# Mutating a minibinder against a bacterial response regulator

The target was a response regulator with a CheY-like receiver domain and a winged-helix DNA-binding domain, from Arthrobacter nitrophenolicus.

Target sequence, which may cover only one domain: MSAEKTAVVIEDDQDIAGLIKGVLGLCGIEAHTTASGEVGVISARQQVPDIVVLDHGLPGLNGLDVLRRIRSFSNMPVLMLTGYPHLADEFMAAGANAVMTKPFRPRSLMEHAQDMLAPHEGGA

Starting binder, 87 residues: SLQIFVDYIRFILKSYGKSNPRLARALKYLHIEARDGRLVVRVDGTDEIRTEKKSDDELYLYFEDIKFVFKMYREGGLPIYEYEVYN

Predicted complex (target, then binder):
Amino acid sequence: MSAEKTAVVIEDDQDIAGLIKGVLGLCGIEAHTTASGEVGVISARQQVPDIVVLDHGLPGLNGLDVLRRIRSFSNMPVLMLTGYPHLADEFMAAGANAVMTKPFRPRSLMEHAQDMLAPHEGGA
Amino acid sequence: SLQIFVDYIRFILKSYGKSNPRLARALKYLHIEARDGRLVVRVDGTDEIRTEKKSDDELYLYFEDIKFVFKMYREGGLPIYEYEVYN
Repeated sequence: MSAEKTAVVIEDDQDIAGLIKGVLGLCGIEAHTTASGEVGVISARQQVPDIVVLDHGLPGLNGLDVLRRIRSFSNMPVLMLTGYPHLADEFMAAGANAVMTKPFRPRSLMEHAQDMLAPHEGGA
Repeated sequence: SLQIFVDYIRFILKSYGKSNPRLARALKYLHIEARDGRLVVRVDGTDEIRTEKKSDDELYLYFEDIKFVFKMYREGGLPIYEYEVYN
């Protein structure tokens, strides 16, 4: 069944990527995963997902760099994943919509995803 | 689902292994999978990890003085995945 909502998941650990995809699937969100920050930016631009789940700890182009590139063309919702909670303010300042620390609970991921899919109070 | 539970167990253990090299090495001998609707757990080649499968949705794992408890259950039809760590 074609999902009504989609996600791009940028995560180089296949076990974590699989977990995220499975959990988002419980929310009715079809996730497309990539291990590459560069491919992730391309995917976000081309697929225009409803949510991006973005790990900071990527090899090469790291999550903050990916976030900045996405923000050059879109305000789409981005959930950052990090093993370093002290970086949350930096990610938010760079335009992340939320930050979740690893390890995380599947319920927390579902809640963030649901919040990001909800209509936003516009700054209008 | 049982596969998400397996993925979650692996995720949590791997995360703890990042700050505990002895655990990370021992985890190489731990095999967890969802097979035929059952949680299958096996430890080969080490005594460092001991497991107690309480059911297909509850697993205890022991490493040194650390105990991990993993649970899967439903709350209002929603699958919930939890863990606790005891030292």

All structures and binding effects here were computed rather than measured, and may be mistaken.

## Design 1: Y8F

Binder Y8, in the first helix, lay against target L19, R105 and P106. Predicted affinity after Y8F stood above that of the starting binder, so this design became the template, the best so far and the basis for further mutations.

F8 kept only P106, and binder I12 lost touch with target P103, so the contacts did not explain the gain. Possibly the tyrosine hydroxyl had been costly to bury.

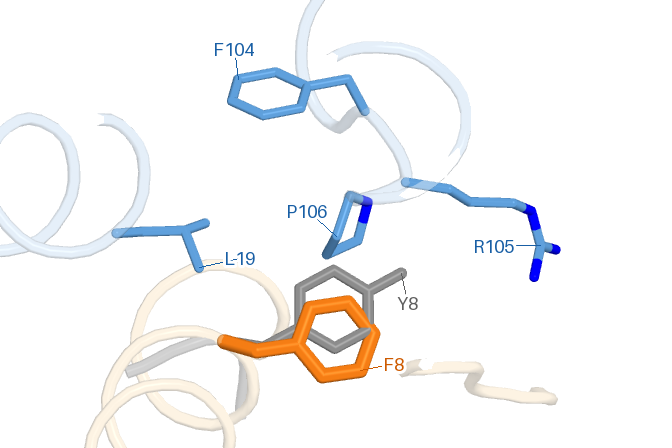
Y8F near target L19, F104, R105 and P106, with the old side chain gray, the new one orange and target residues blue. Dashes in these pictures mark polar contacts in a single prediction; the description keeps to bonds found in a majority of the models.

## Design 2: P79V

Binder P79, in the sixth strand, rested on target L26. With P79V, the modelled association was disfavored relative to the template, and proline stayed.

V79 only grazed L26. Although valine is also nonpolar, the proline ring probably fitted this spot more closely.

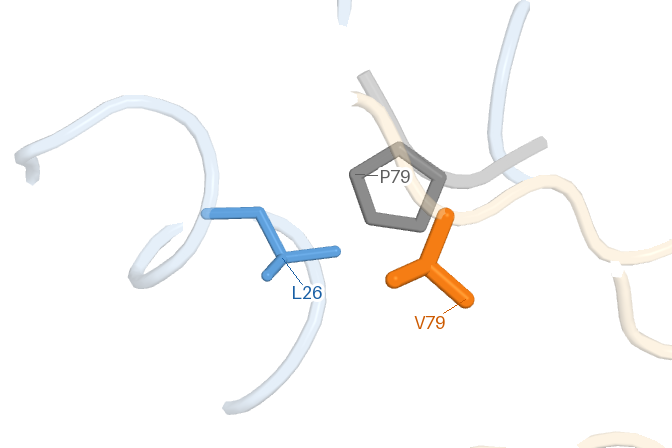
P79V beside target L26.

## Design 3: F8Y+F11Y

Binder F8 touched target P106, while F11, a helical turn away, nestled among target I16, L19, K102, P103 and F104. The predicted effect of F8Y+F11Y on binding was unfavorable, and neither mutation was kept.

Y8 regained target L19 and R105, and binder I4 reached target V23. Y11 hydrogen-bonded to the backbone of target F104 but lost K102. Since F8Y undid the earlier gain, it could have accounted for the decline, leaving the effect of F11Y uncertain.

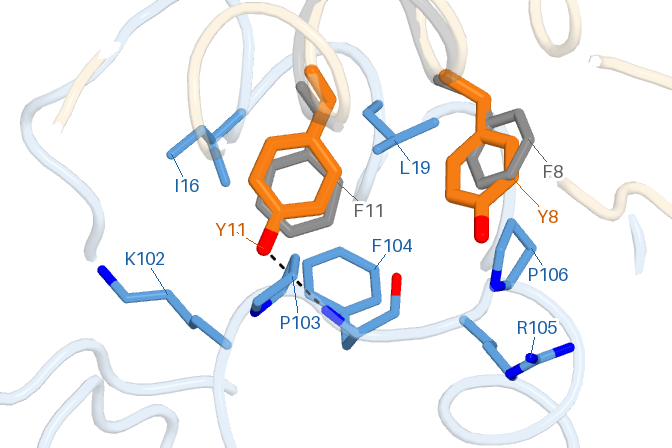
F8Y+F11Y with target I16, L19 and K102 through P106.

## Design 4: Y83R

Binder Y83, in the sixth strand, leaned on target R105 and made a backbone hydrogen bond to it. The Y83R mutation severely compromised predicted affinity and was discarded.

R83 found no stable partner. Along the strand, binder E82 lost its salt bridge to target R105, P79 left target L26, and Y81 left target P106. New contacts from binder D7, F8 and L78 to target G18, L19 and V23, respectively, did not compensate. Placing a positive charge near R105 probably unsettled the strand.

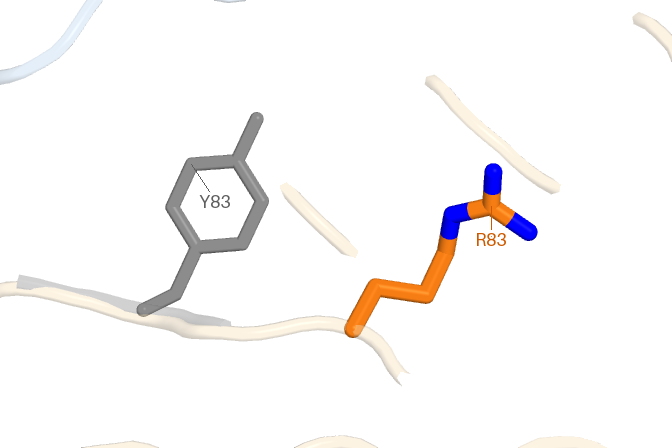
Y83R, with the old binder overlaid on the new pose and no target residue near enough to draw.

## Design 5: F11K+P79I

Binder F11 occupied the patch between target I16, L19 and the K102–F104 loop, and P79 met target L26. Predicted affinity after F11K+P79I fell far below that of the template, which was retained.

No reliable bound arrangement emerged. Lysine probably suited a largely nonpolar patch beside target K102 poorly, but the two mutations could not be judged separately.

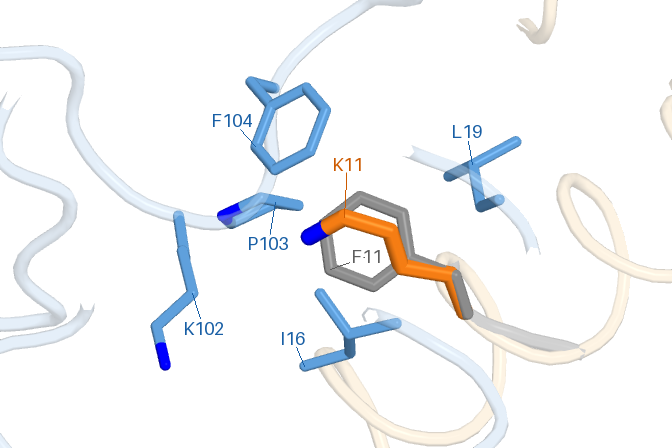
F11K overlaid on the template's pose, with target I16, L19, K102, P103 and F104.

## Design 6: I4Y+E75R

Binder I4, early in the first helix, touched target G22 and L26, while E75, in the fifth strand, formed a salt bridge with target R107. For the binder carrying I4Y+E75R, the computed association was strongly disfavored, and both mutations were dropped.

The binder's placement was too uncertain to assign contacts. Tyrosine may have crowded the target helix, or arginine may have repelled R107, or both.

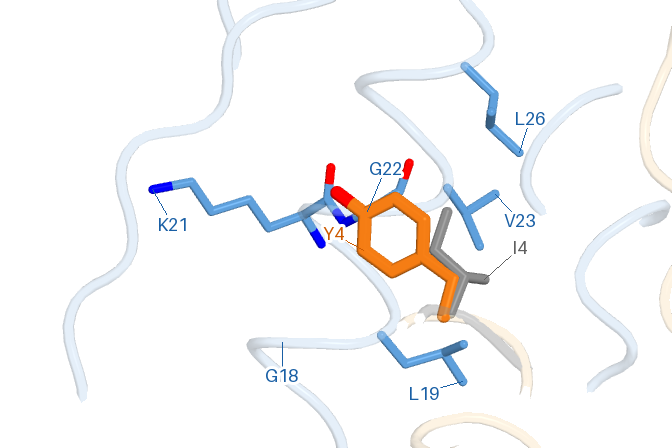
I4Y overlaid on the template's pose, with target G18, L19, K21, G22, V23 and L26.

## Design 7: F11I

The ring of binder F11 spanned target helix residues I16 and L19 and loop residues K102, P103 and F104. F11I was evaluated for binding, and the prediction was highly unfavorable, so phenylalanine remained.

I11 touched target D15, I16 and L19 but no longer reached the loop. Being hydrophobic was apparently insufficient without the ring's length and flat shape.

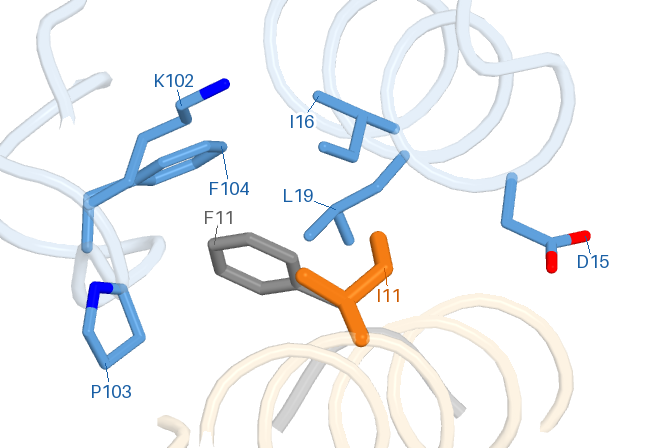
F11I among target D15, I16, L19, K102, P103 and F104.

## Design 8: Y83N

Binder Y83 held target R105 through packing and a backbone hydrogen bond. The Y83N mutation reduced predicted affinity and was not adopted.

N83 made no lasting contact, and the salt bridge from binder E82 to target R105 disappeared again. Both replacements suggested that the ring helped organize this end of the strand. Neutral asparagine cost less than arginine, consistent with an added penalty for positive charge.

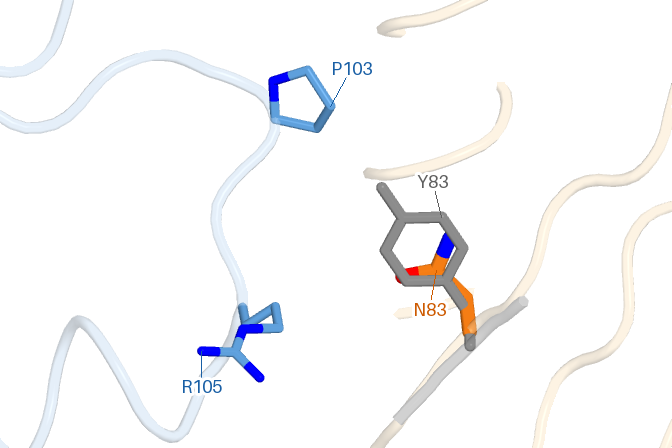
Y83N near target P103 and R105.

## Design 9: R10K

Binder R10, in the first helix, only brushed target D15 in the template. Predicted affinity after R10K was about level with that of the template, which stayed unchanged.

K10 had no persistent contact, and binder K14 lost its salt bridge to target D15. Position 10 seemed peripheral enough to accept either positive side chain.

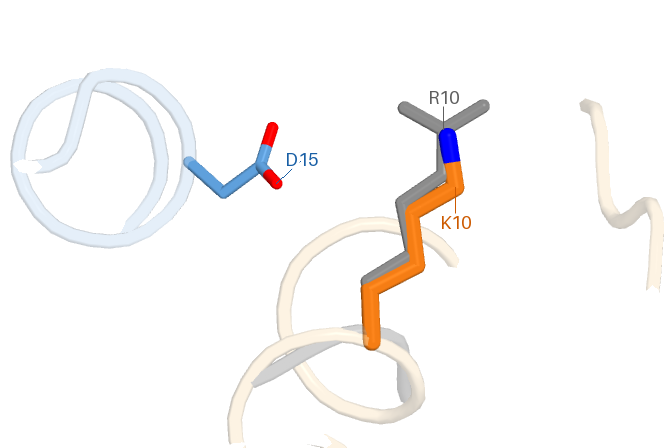
R10K beside target D15.

## Design 10: K14D

Binder K14, in the first helix, formed salt bridges with target D13 and D15. With K14D, the modelled association was much less favorable than for the template, and lysine was kept.

The complex could not be modelled with confidence. Aspartate probably turned attraction to this acidic patch into repulsion, a harsher change than the loss of a salt bridge in design 9.

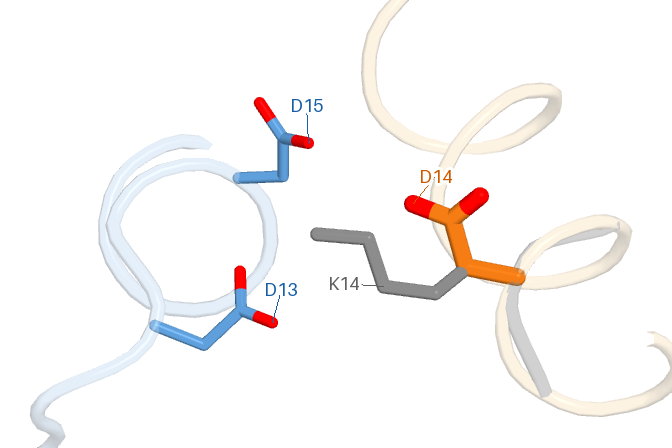
K14D overlaid on the template's pose, with target D13 and D15.

## Design 11: Y81W

Binder Y81, in the sixth strand, sat against target P106. The computed verdict on Y81W was unfavorable for binding, so tyrosine stayed.

W81 kept P106 and reached target L26, but binder P79 lost L26 and binder L78 lost target M110. The larger ring seemed to gain its contact by displacing its neighbors.

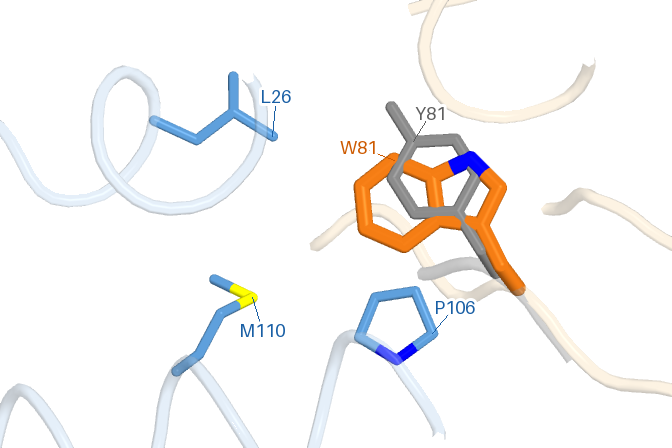
Y81W with target L26, P106 and M110.

## Design 12: F11L

Binder F11 bridged target I16 and L19 and the K102–F104 loop. The F11L mutation sharply lowered predicted affinity and was set aside.

No dependable binding geometry was found. Like isoleucine, leucine probably could not fill the space occupied by the aromatic ring.

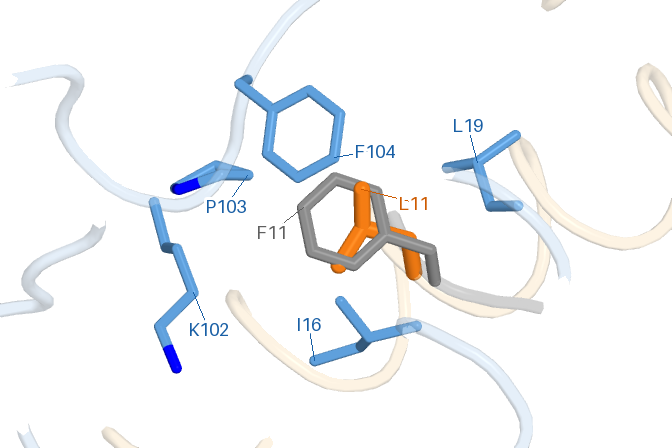
F11L with target I16, L19, K102, P103 and F104.

## Design 13: F8P+L78I

Binder F8 contacted target P106, and L78, in the sixth strand, contacted target M110. Predicted affinity after F8P+L78I stood far below that of the template, and neither mutation was carried forward.

The model gave no trustworthy pose. Proline removed an aromatic ring and may have distorted the helix, since it lacks a backbone amide hydrogen. The contribution of L78I remained unknown.

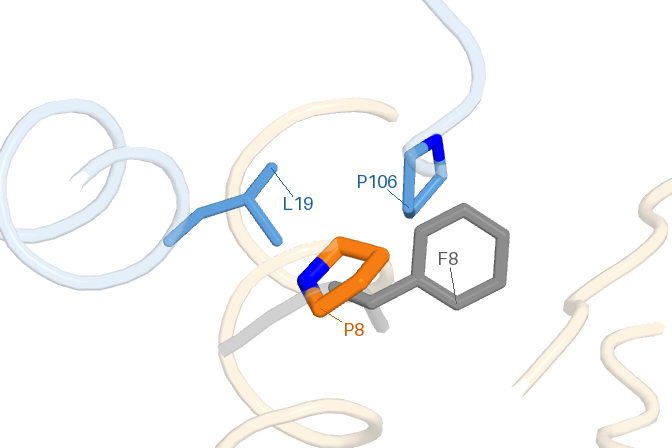
F8P near target L19 and P106.

## Design 14: F11W+S15Y

Binder F11 lay among target I16, L19 and K102–F104, while S15, one helical turn later, touched target P103. For the binder carrying F11W+S15Y, the predicted association was heavily disfavored, and the template held.

W11 preserved the phenylalanine's partners, and Y15 touched target K102 as well as P103, so the contacts did not explain the drop. Either enlarged side chain might have crowded the loop.

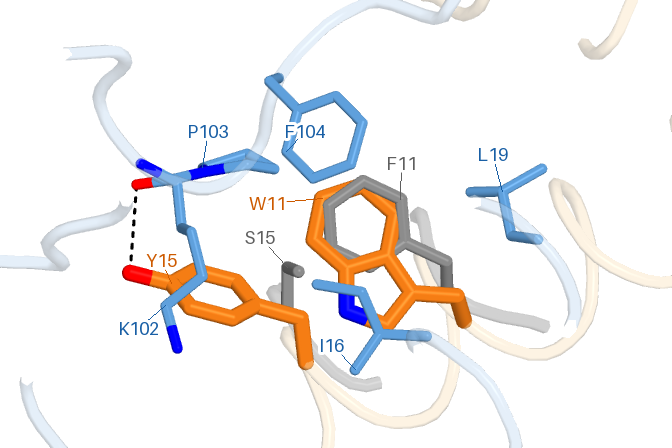
F11W+S15Y with target I16, L19, K102, P103 and F104.

## Design 15: D7P

Binder D7, in the first helix, lay against target L19. D7P was assessed for its effect on binding, and the prediction was favorable, making this design the new template.

P7 touched target D15, and binder F8 gained target L19. The benefit may have come from removing a negative charge near acidic D15 and nonpolar L19. Proline was evidently tolerated at this point in the modelled helix.

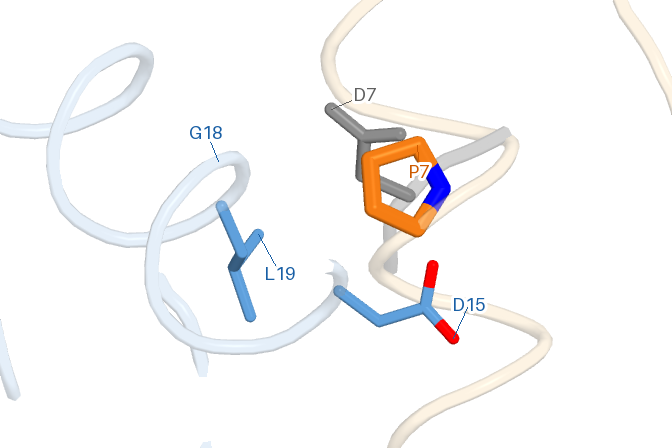
D7P with target D15, G18 and L19.

## Design 16: P7Y+L61F

Binder P7 touched target D15, whereas L61, in the fourth strand, had no regular contact with the target. The P7Y+L61F mutations boosted predicted affinity, and both entered the template.

Y7 spread across target D15, G18 and L19, while F61 stayed off the interface. Binder K14 added packing against target D15, and binder K18 was no longer close to the like charge of target K102. Broader coverage by an uncharged ring was a plausible cause, although an indirect effect of L61F could not be excluded.

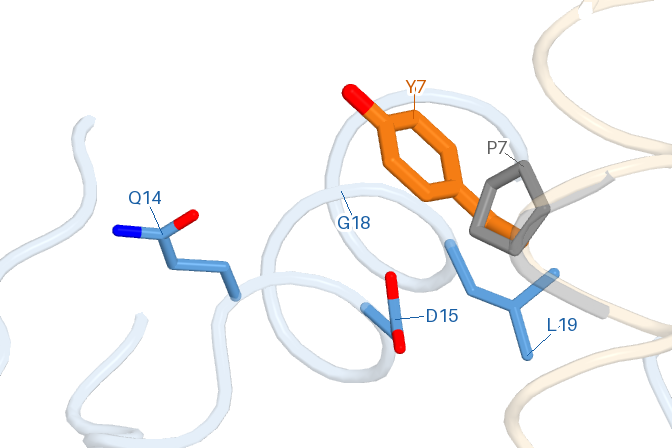
P7Y with target Q14, D15, G18 and L19.

## Design 17: F11W

In the updated template, binder F11 still met target I16, L19, K102, P103 and F104. Predicted affinity after F11W stood far below that of the template, so phenylalanine was retained.

W11 touched the same residues, but binder K18 again approached target K102. Tryptophan was thus costly even without S15Y, perhaps because its bulk shifted the helix into a poorer fit.

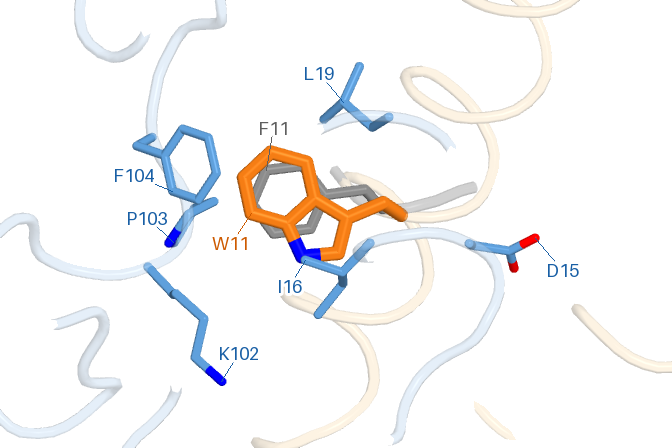
F11W with target D15, I16, L19, K102, P103 and F104.

## The final binder

Design 16 was the best overall, carrying D7Y+Y8F+L61F relative to the start. Its interface was modelled with confidence, and its predicted binding was far better than the starting binder's.

Final sequence: SLQIFVYFIRFILKSYGKSNPRLARALKYLHIEARDGRLVVRVDGTDEIRTEKKSDDELYFYFEDIKFVFKMYREGGLPIYEYEVYN

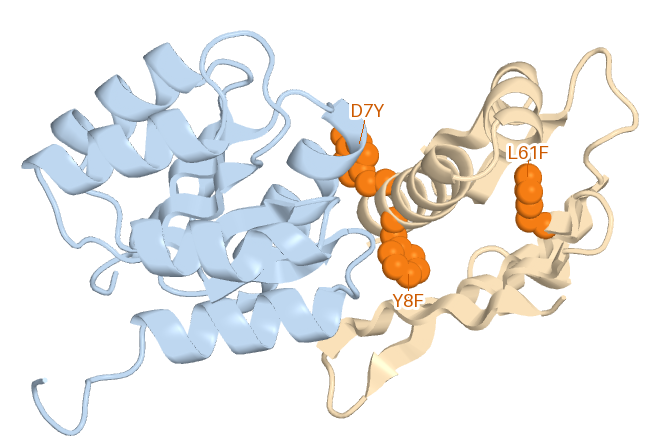
The final complex, with the target pale blue, the binder pale orange and side chains differing from the start as orange spheres.

## What this target wants from a binder

On the binder's first helix, the predictions favored phenylalanine at 11, between target I16, L19 and the K102–F104 loop. They preferred phenylalanine to tyrosine at 8, against target L19 and P106, and an uncharged residue at 7, where tyrosine covered target D15, G18 and L19 in the best design. Position 14 favored a positive charge facing target D13 and D15, while 10 accepted arginine or lysine.

On the sixth strand, the predictions favored binder P79 against target L26, Y81 against target P106, and Y83 against target R105, supported by the salt bridge from binder E82. Binder I4, S15, E75 and L78 also contacted the target, but were never mutated alone, so their requirements remained open.

The predictions argued against aliphatic or larger side chains at binder position 11, an acid at 7 or 14, valine at 79, tryptophan at 81, and loss of the ring at 83, especially to arginine. Overall, they favored close fit and compatible charge over added bulk or extra contacts alone.